# An antibody Fv at the strand and helix surface of Spt4

The binder covers a patch of transcription elongation factor Spt4 made of a largely hydrophobic strand, its adjoining loops and a helix carrying several charges. All structures and binding outcomes here are in silico predictions, and none has been measured.

Target sequence: MAAKKPSACGECHLVLADGVDQCPRHPSSRVSSDWNGYVIIMQPNRSEIAKRLQVELPGKYALKVNIN

Starting Fv: VH: QVQLVQSGAEVKKPGSSVKVSCKASGGSISDYAIGWVRQAPGQGLEWVGSVIAMFGITNYARKFQGRVTITADKSSNIAYMELTSLRFEDTAVYYCARAGSIATDYDGNVVFYGIDVWGQGTTVTVSS VL: QSALTQPPSASGSPGQSVTISCTGTYNDIGRYDFVSWYQQHAGKVPKLMIFEVSKRPSGVPDRFSGSKSGNTASLTVSGLQAEDEADYYCSSYDNSLEATVFGGGTKLTVL

The predicted pose of the binder on its target:
């Protein structure tokens, strides 16, 4: 049985913890388990990728998230 | 089922340039990082550089800085590596590589790791 | 100039376990969890066996496991089979070089 893929936020792309189905920063945004690629950001204020993704917190972010 | 298919073998003279192509099929290069890793005859693996295709963000190993250009053409789904001022020691198989798992270091630099798809390799031979 | 040191060879008999070490420094294996292991059969392209120290991609059997302690990462292959005979490369990120680095490789022989 394959492990279930966690969901990612459709707005900020945050990859959520196992079993979490709501983005803590965007509670009304849709989430999806249909996402590709990820980047682990340790220091958002020093990261060009974090700037481009417009994220302010450390975390794992999907590069592409497909909603519906 | 993502596949990376590279251009054919090249024989080059010292001082010239080579441009290797890497076409992705079964998925978009916009969804991940594309890197280049080379392997000289009888030797191990050596990272050349990478590009995050979505943003055009590149990183090159210091020894190649100034001689390598890595690009991605999202519309054709092709990545390229161009290496200039070729030397005999540049003789190697050059692999294009996909990493779906990338990170940043504590200084914000892009870290290319976790290569899950490899192209078939392109042999570049530098001889006079 | 590999920052990561691997033994040049390792061996084991079918059914046994073999551990391949990959020793770096505080600036690479000690500092980050970006350790990967690649298997390369002769004449073939490399294949990802382990990433992020201990994670297995889909399709890699669970007899391949990874770990690290301090500045040393380890790949353990249990239940050795003939098809495990290959070269194995570790990889990490070296902060001082700002680059991905590979070990020199270990040729695993199944006796």
């Amino acid at each position: 049985m394959a492990a279930k893929k966690p969901s990612a936020c459709g707005e900020c792309h945050l990859v959520l913890a196992d079993g979490v189905d709501q983005c803590p920063r965007h509670p009304s945004s849709r989430v999806s388990s249909d996402w590709n690629g990820y980047v682990i950001i340790m220091q958002p204020n020093r990261s060009e990728i974090a700037k481009r993704l417009q994220v302010e917190l450390p975390g794992k972010y999907a590069l592409k998230v497909n909603i519906n | 089922q993502v596949q990376l298919v590279q251009s054919g073998a090249e024989v080059k003279k010292p001082g010239s340039s080579v441009k290797v192509s890497c076409k992705a099929s079964g998925g978009s290069i916009s969804d991940y990082a594309i890197g280049w890793v080379r392997q000289a005859p009888g030797q191990g693996l050596e990272w050349v550089g990478s590009v995050i295709a979505m943003f055009g963000i590149t990183n090159y190993a210091r020894k190649f800085q100034g001689r390598v250009t890595i690009t991605a053409d999202k519309s054709s789904n092709i990545a390229y590596m161009e290496l200039t001022s070729l030397r005999f020691e540049d003789t190697a198989v050059y692999y294009c590589a996909r990493a779906g798992s990338i990170a940043t270091d504590y200084d914000g630099n892009v870290v290319f790791y976790g290569i899950d798809v490899w192209g078939q390799g392109t042999t570049v031979t530098v001889s006079s | 100039q590999s920052a990561l040191t691997q033994p040049p060879s390792a061996s084991g008999s079918p059914g046994q376990s073999v551990t391949i070490s990959c020793t770096g420094t505080y600036n690479d294996i000690g500092r980050y969890d970006f350790v990967s292991w690649y298997q390369q059969h002769a004449g073939k392209v490399p294949k990802l066996m382990i990433f992020e120290v201990s994670k297995r991609p889909s399709g890699v059997p669970d007899r391949f496991s990874g770990s690290k302690s301090g500045n040393t990462a380890s790949l353990t292959v249990s239940g050795l089979q003939a098809e495990d005979e290959a070269d194995y490369y570790c990889s990490s990120y070296d902060n001082s070089l700002e680059a991905t680095v590979f070990g020199g490789g270990t040729k695993l022989t199944v006796l």

Binder residues are marked HC (heavy chain) or LC (light chain), and unmarked residues belong to the target. Numbering is sequential along each chain and follows no antibody scheme.

At the start, CDR-H3 pairs backbone to backbone with the strand at Y38 and I40, then reaches M42, Q43 and R46. CDR-H2 lies against the helix around E48 and R52, CDR-H1 meets N36 and K64, and the light chain touches Y38 and M42.

## The strand and its flanks

The variant with HC S101N and HC T104E is predicted to bind more strongly than the starting design. In CDR-H3, HC N101 keeps the packing on Y38 and adds a hydrogen bond to it. HC E104 retains the backbone pairing with I40 and trades threonine's hydrogen bonds to the I40 and M42 backbone for packing on V39 and S47 and a hydrogen bond to S47. Longer polar side chains may reach these partners more easily, though either mutation could carry the gain. This candidate becomes the running best.

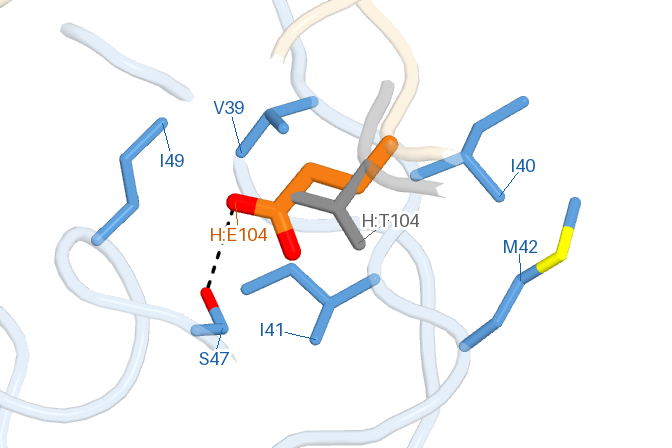
HC T104E near V39, I40, I41, M42, S47 and I49, with the old side chain gray, the new one orange and target residues blue. Here and below, any dashes link polar atoms that lie close in one sampled model; the description keeps to bonds found in a majority of the models.

Following HC I57W, HC N101K and HC I102R, predicted binding is sharply reduced. The model cannot place this candidate reliably, so its contacts are unknown. HC I57 packs on E48 and I49 in the running best, and HC I102 on V39. Arginine is plausibly a poor match for that hydrophobic neighbor, but the other mutations may share the blame.

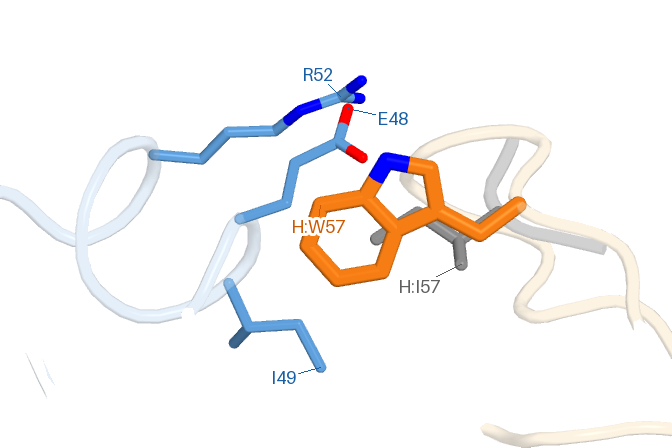
HC I57W laid onto the earlier design's pose, beside E48, I49 and R52.

If you make HC Y32N, HC N101D and HC E104V, predicted binding goes down steeply. No dependable pose emerges. The replaced side chains supply hydrogen bonds to N36, Y38 and S47 respectively. Valine cannot make such a bond, and asparagine lacks the ring that HC Y32 of CDR-H1 rests on N36 and G37, so several losses may add up.

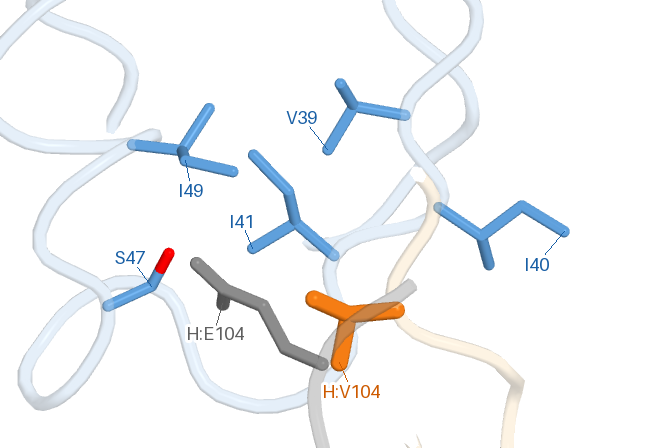
HC E104V with V39, I40, I41, S47 and I49.

The modelled complex bearing HC Y32Q and LC F51K is likely looser than with the running best. HC Q32 gives up tyrosine's contacts with N36 and G37. Framework residue LC F51 only grazes Y38, and its lysine replacement finds no lasting partner. Losing aromatic surface at the rim is a possible cause.

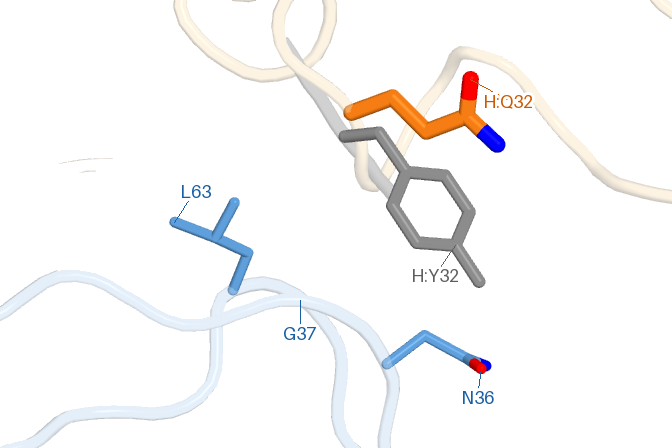
HC Y32Q beside N36, G37 and L63.

Engineered into the running best, HC I57E and HC E104V are predicted to loosen binding. The pose is uncertain. Glutamate at HC 57 would put a negative charge near E48, while valine at HC 104 again removes the side chain that bonds to S47. Neither is tested alone, and neither is kept.

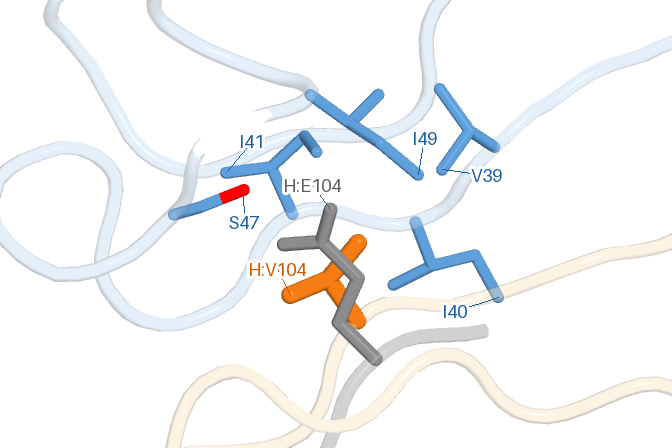
HC E104V among V39, I40, I41, S47 and I49.

## The helix face and the CDR-H3 loop

The variant with HC F55S and HC A103I is expected to bind far more weakly than the running best. It yields no trustworthy pose. Serine is probably too small to replace the packing of HC F55, in CDR-H2, on I49, R52 and L53. Isoleucine may also crowd the strand where HC A103 just brushes V39 and I40.

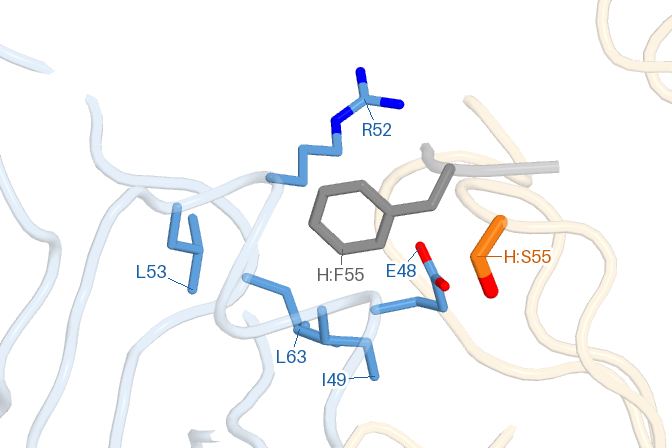
HC F55S facing E48, I49, R52, L53 and L63.

Following HC G100S and HC Y106H, predicted binding is essentially unaltered. HC S100 keeps the backbone pairing with Y38. HC H106, like tyrosine, packs on M42 and bonds to R46 through its backbone. Backbone bonds and packing by a flat ring can evidently survive these swaps. The running best stands.

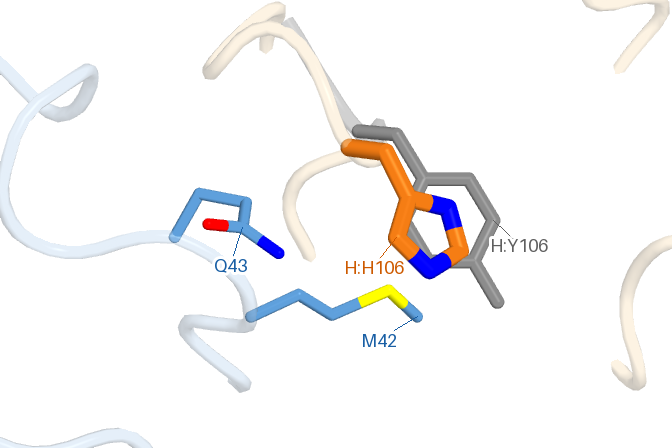
HC Y106H next to M42 and Q43.

If you make HC F55L and HC A103G, predicted binding goes up. Leucine still packs on I49 and R52 but loses the L53 contact and the backbone bond to R52, and glycine only skims I40. Elsewhere, HC N101 gains a bond to the Y38 backbone and LC E52 packs on Y38, while CDR-H1 loses contacts with N36 and G37 and LC K55 comes near the like-charged K60. Glycine may let the loop settle against the strand, although the mixed changes leave the cause open. Both mutations carry forward.

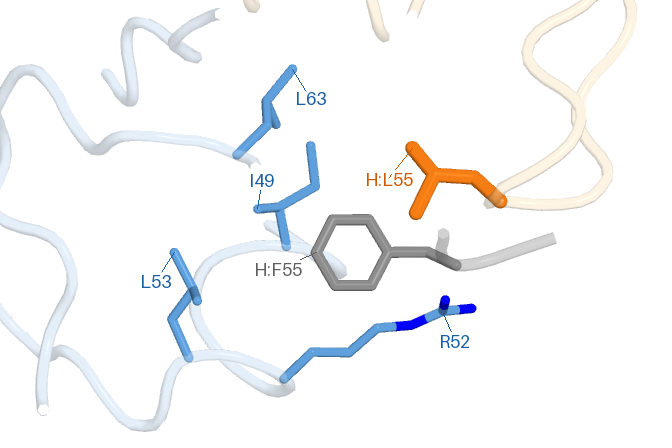
HC F55L facing I49, R52, L53 and L63.

## Around Y38, I40 and M42

The complex bearing LC Y32I and LC F34L is predicted to be much looser than with the running best. The model settles on no convincing arrangement. In CDR-L1, LC Y32 packs on M42, and LC F34 lightly touches I40 and M42. Aromatic rings often pack well against methionine, which may explain why hydrophobic replacements are not enough.

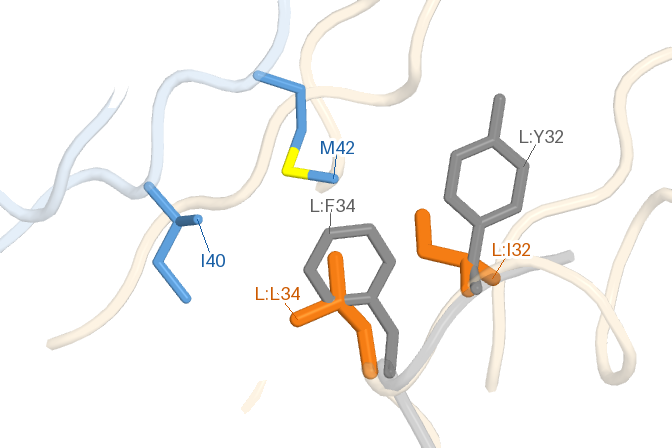
LC F34L and LC Y32I with I40 and M42.

Engineered into the running best, HC I102L and HC Y113L are predicted to tighten binding. HC L102 preserves isoleucine's backbone pairing with Y38 and I40 and its packing on V39 and L63. HC L113 packs on Y38, which tyrosine hardly reached. HC I57 also gains packing on E48 and HC G100 pairs with Y38, though HC N101 loses its hydrogen bonds there. A snugger hydrophobic fit is a reasonable inference, and the pair joins the running best.

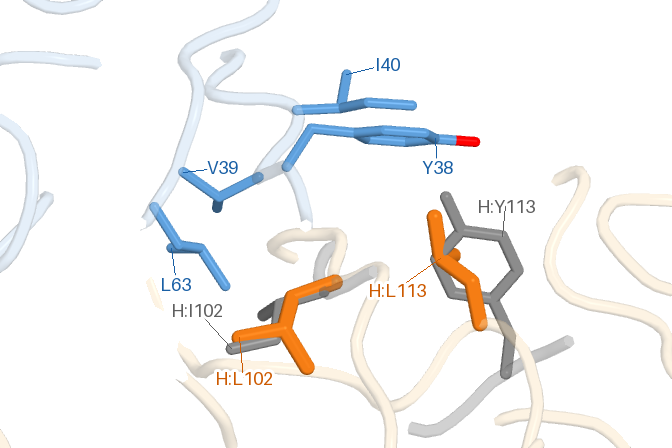
HC I102L and HC Y113L with Y38, V39, I40 and L63.

The variant with HC N101R, HC D105F and LC E52W is predicted to bind much more weakly than the running best. Its placement is unreliable. HC N101 packs on Y38 and LC E52, in CDR-L2, hydrogen-bonds to it, so two larger replacements could crowd that tyrosine. HC D105 has only a glancing contact with M42, and its role is unclear.

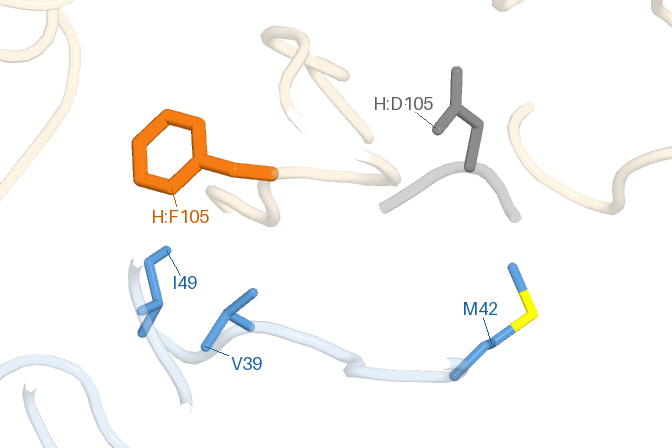
HC D105F laid onto the earlier design's pose, near V39, M42 and I49.

Following HC L55F, HC N101P and HC G103L, predicted binding is greatly reduced. HC F55 keeps leucine's packing on I49 and R52 but not E48, HC P101 still packs on Y38, and HC L103 adds packing on I40 and M42. Despite other new contacts nearby, HC E104 leaves V39, HC L113 leaves Y38 and HC I57 leaves E48. Proline's rigidity or leucine's bulk may distort the loop along the strand.

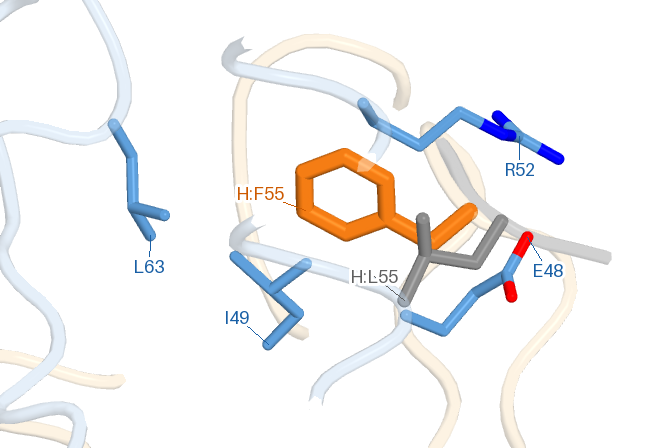
HC L55F beside E48, I49, R52 and L63.

## The charged rim and the helix

If you make HC D107W and LC E52M, predicted binding goes down. Tryptophan exchanges the salt bridge with R46 for a faint touch, and methionine trades the Y38 hydrogen bond for packing on I40. HC L113 also slips off Y38. These losses appear to outweigh the new packing and the separation of LC K55 from K60.

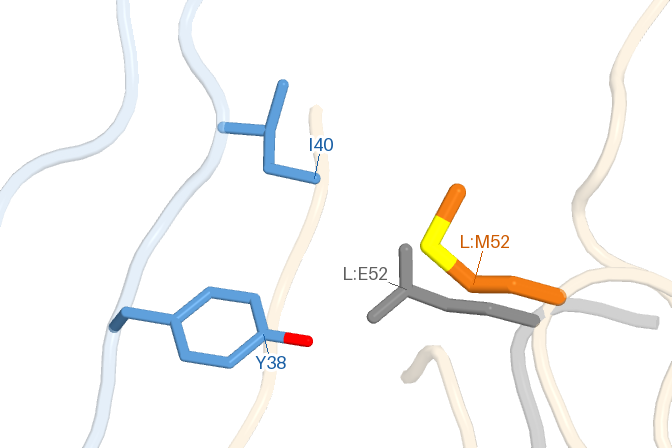
LC E52M with Y38 and I40.

The modelled complex bearing HC I52V, HC L55F and HC G100I is likely tighter than with the running best. HC F55 regains the backbone bond to R52 and packs on I49 and R52, giving up leucine's contact with E48. HC I100 pairs with Y38 as glycine did, and HC 52 has no stable target contact before or after. The contacts do not single out a cause, but this result suggests that HC L55F was not the main problem alongside HC N101P and HC G103L. All three mutations carry forward.

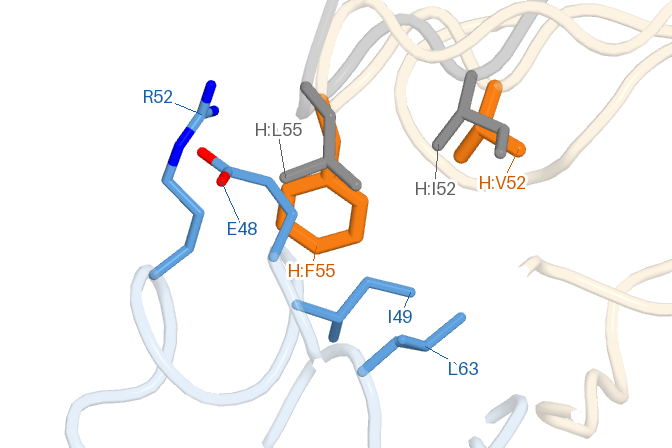
HC L55F and HC I52V near E48, I49, R52 and L63.

Engineered into the running best, HC Y106F and HC D107E are predicted to preserve binding. Phenylalanine keeps the packing on M42 and Q43 and the backbone bond to R46, and glutamate keeps the R46 salt bridge. The ring and the charge seem to matter more than the hydroxyl or the acid's length. The running best is unchanged.

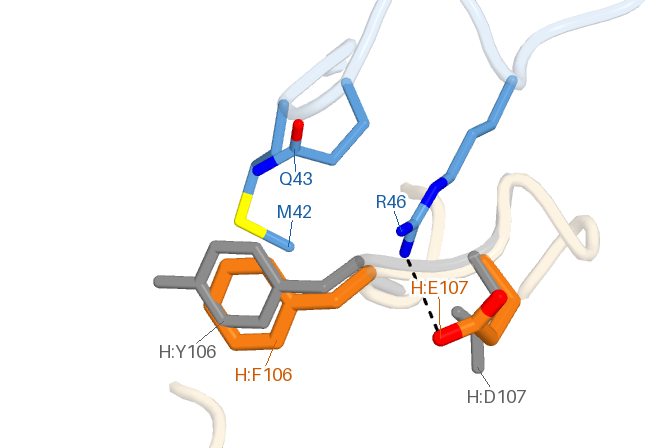
HC Y106F and HC D107E with M42, Q43 and R46.

The variant with HC F55D and LC R56Y is expected to bind more weakly than the running best. Aspartate packs on R52 without forming a salt bridge, and loses both I49 and the backbone bond, while HC M54 picks up R52. LC 56 has no sustained target contact with either residue, so lost hydrophobic packing at HC 55 is the likelier cause.

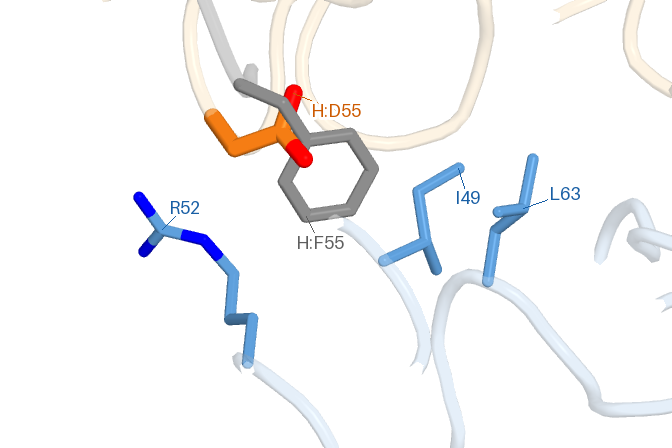
HC F55D facing I49, R52 and L63.

Following HC D31Y and HC F55Y, predicted binding is about the same. HC Y55 reproduces phenylalanine's contacts with I49 and R52. HC Y31 replaces a salt bridge to K64 with packing on that lysine, perhaps an even trade. Neither mutation is adopted.

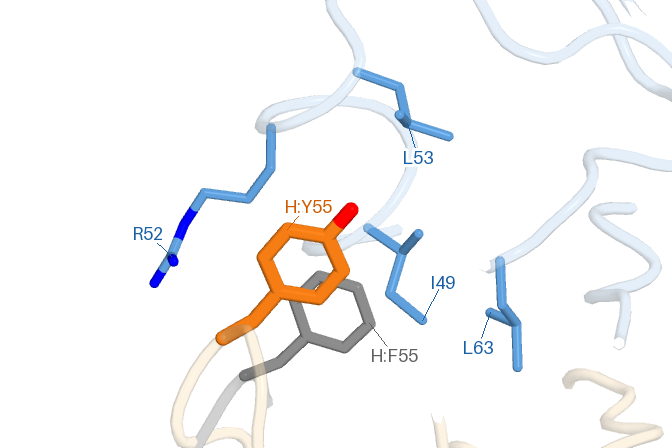
HC F55Y beside I49, R52, L53 and L63.

If you make LC K55Q, LC E98K and LC T100E, predicted binding stays put. Glutamine removes the positive charge near K60 and gains no contact, and the two CDR-L3 positions remain without regular partners. The repulsion from K60 may simply be weak. The running best is retained.

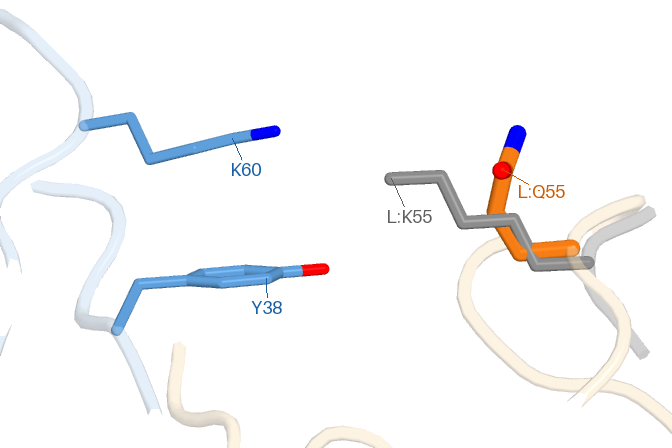
LC K55Q with Y38 and K60.

## What the Spt4 surface favors

The best design overall carries HC I52V, HC G100I, HC S101N, HC I102L, HC A103G, HC T104E and HC Y113L, with HC F55 restored. Its modelled interface is confident, and it is predicted to bind far better than the start.

Final Fv: VH: QVQLVQSGAEVKKPGSSVKVSCKASGGSISDYAIGWVRQAPGQGLEWVGSVVAMFGITNYARKFQGRVTITADKSSNIAYMELTSLRFEDTAVYYCARAINLGEDYDGNVVFLGIDVWGQGTTVTVSS VL: QSALTQPPSASGSPGQSVTISCTGTYNDIGRYDFVSWYQQHAGKVPKLMIFEVSKRPSGVPDRFSGSKSGNTASLTVSGLQAEDEADYYCSSYDNSLEATVFGGGTKLTVL

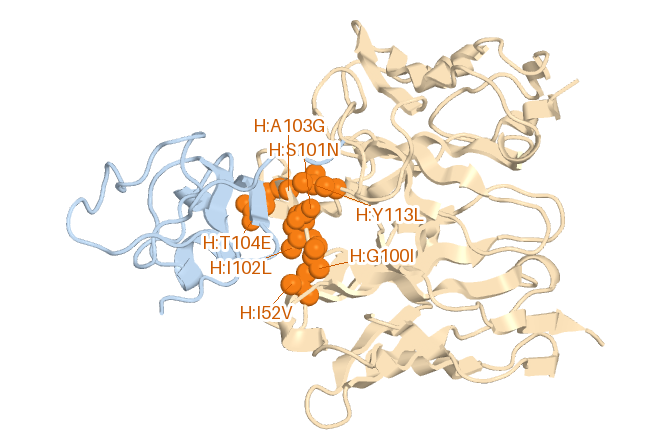
The whole final complex, with the target pale blue, the binder pale orange and side chains that differ from the start as orange spheres.

Mutations always came in groups, so individual preferences are inferences. The predictions favor a CDR-H3 whose backbone pairs with Y38 and I40 through HC 100, HC 102 and HC 104. HC 100 accepts varied side chains. The favored loop has asparagine at HC 101, leucine at HC 102 against V39 and L63, a tiny residue at HC 103, glutamate at HC 104 reaching S47, and leucine at HC 113 on Y38 and I40.

Around this core, they favor a large hydrophobic or aromatic residue at HC 55 against I49 and R52, isoleucine at HC 57, and tyrosine at HC 32. Rings at HC 106 and LC 32 suit M42, an acid at HC 107 suits R46, and LC E52 supplies a hydrogen bond to Y38.

The predictions disfavor combinations that put charge or proline at HC 101, arginine at HC 102, bulk at HC 103, valine at HC 104 or a small polar residue at HC 55, and those that strip the aromatics beside M42 or the acids facing R46 and Y38.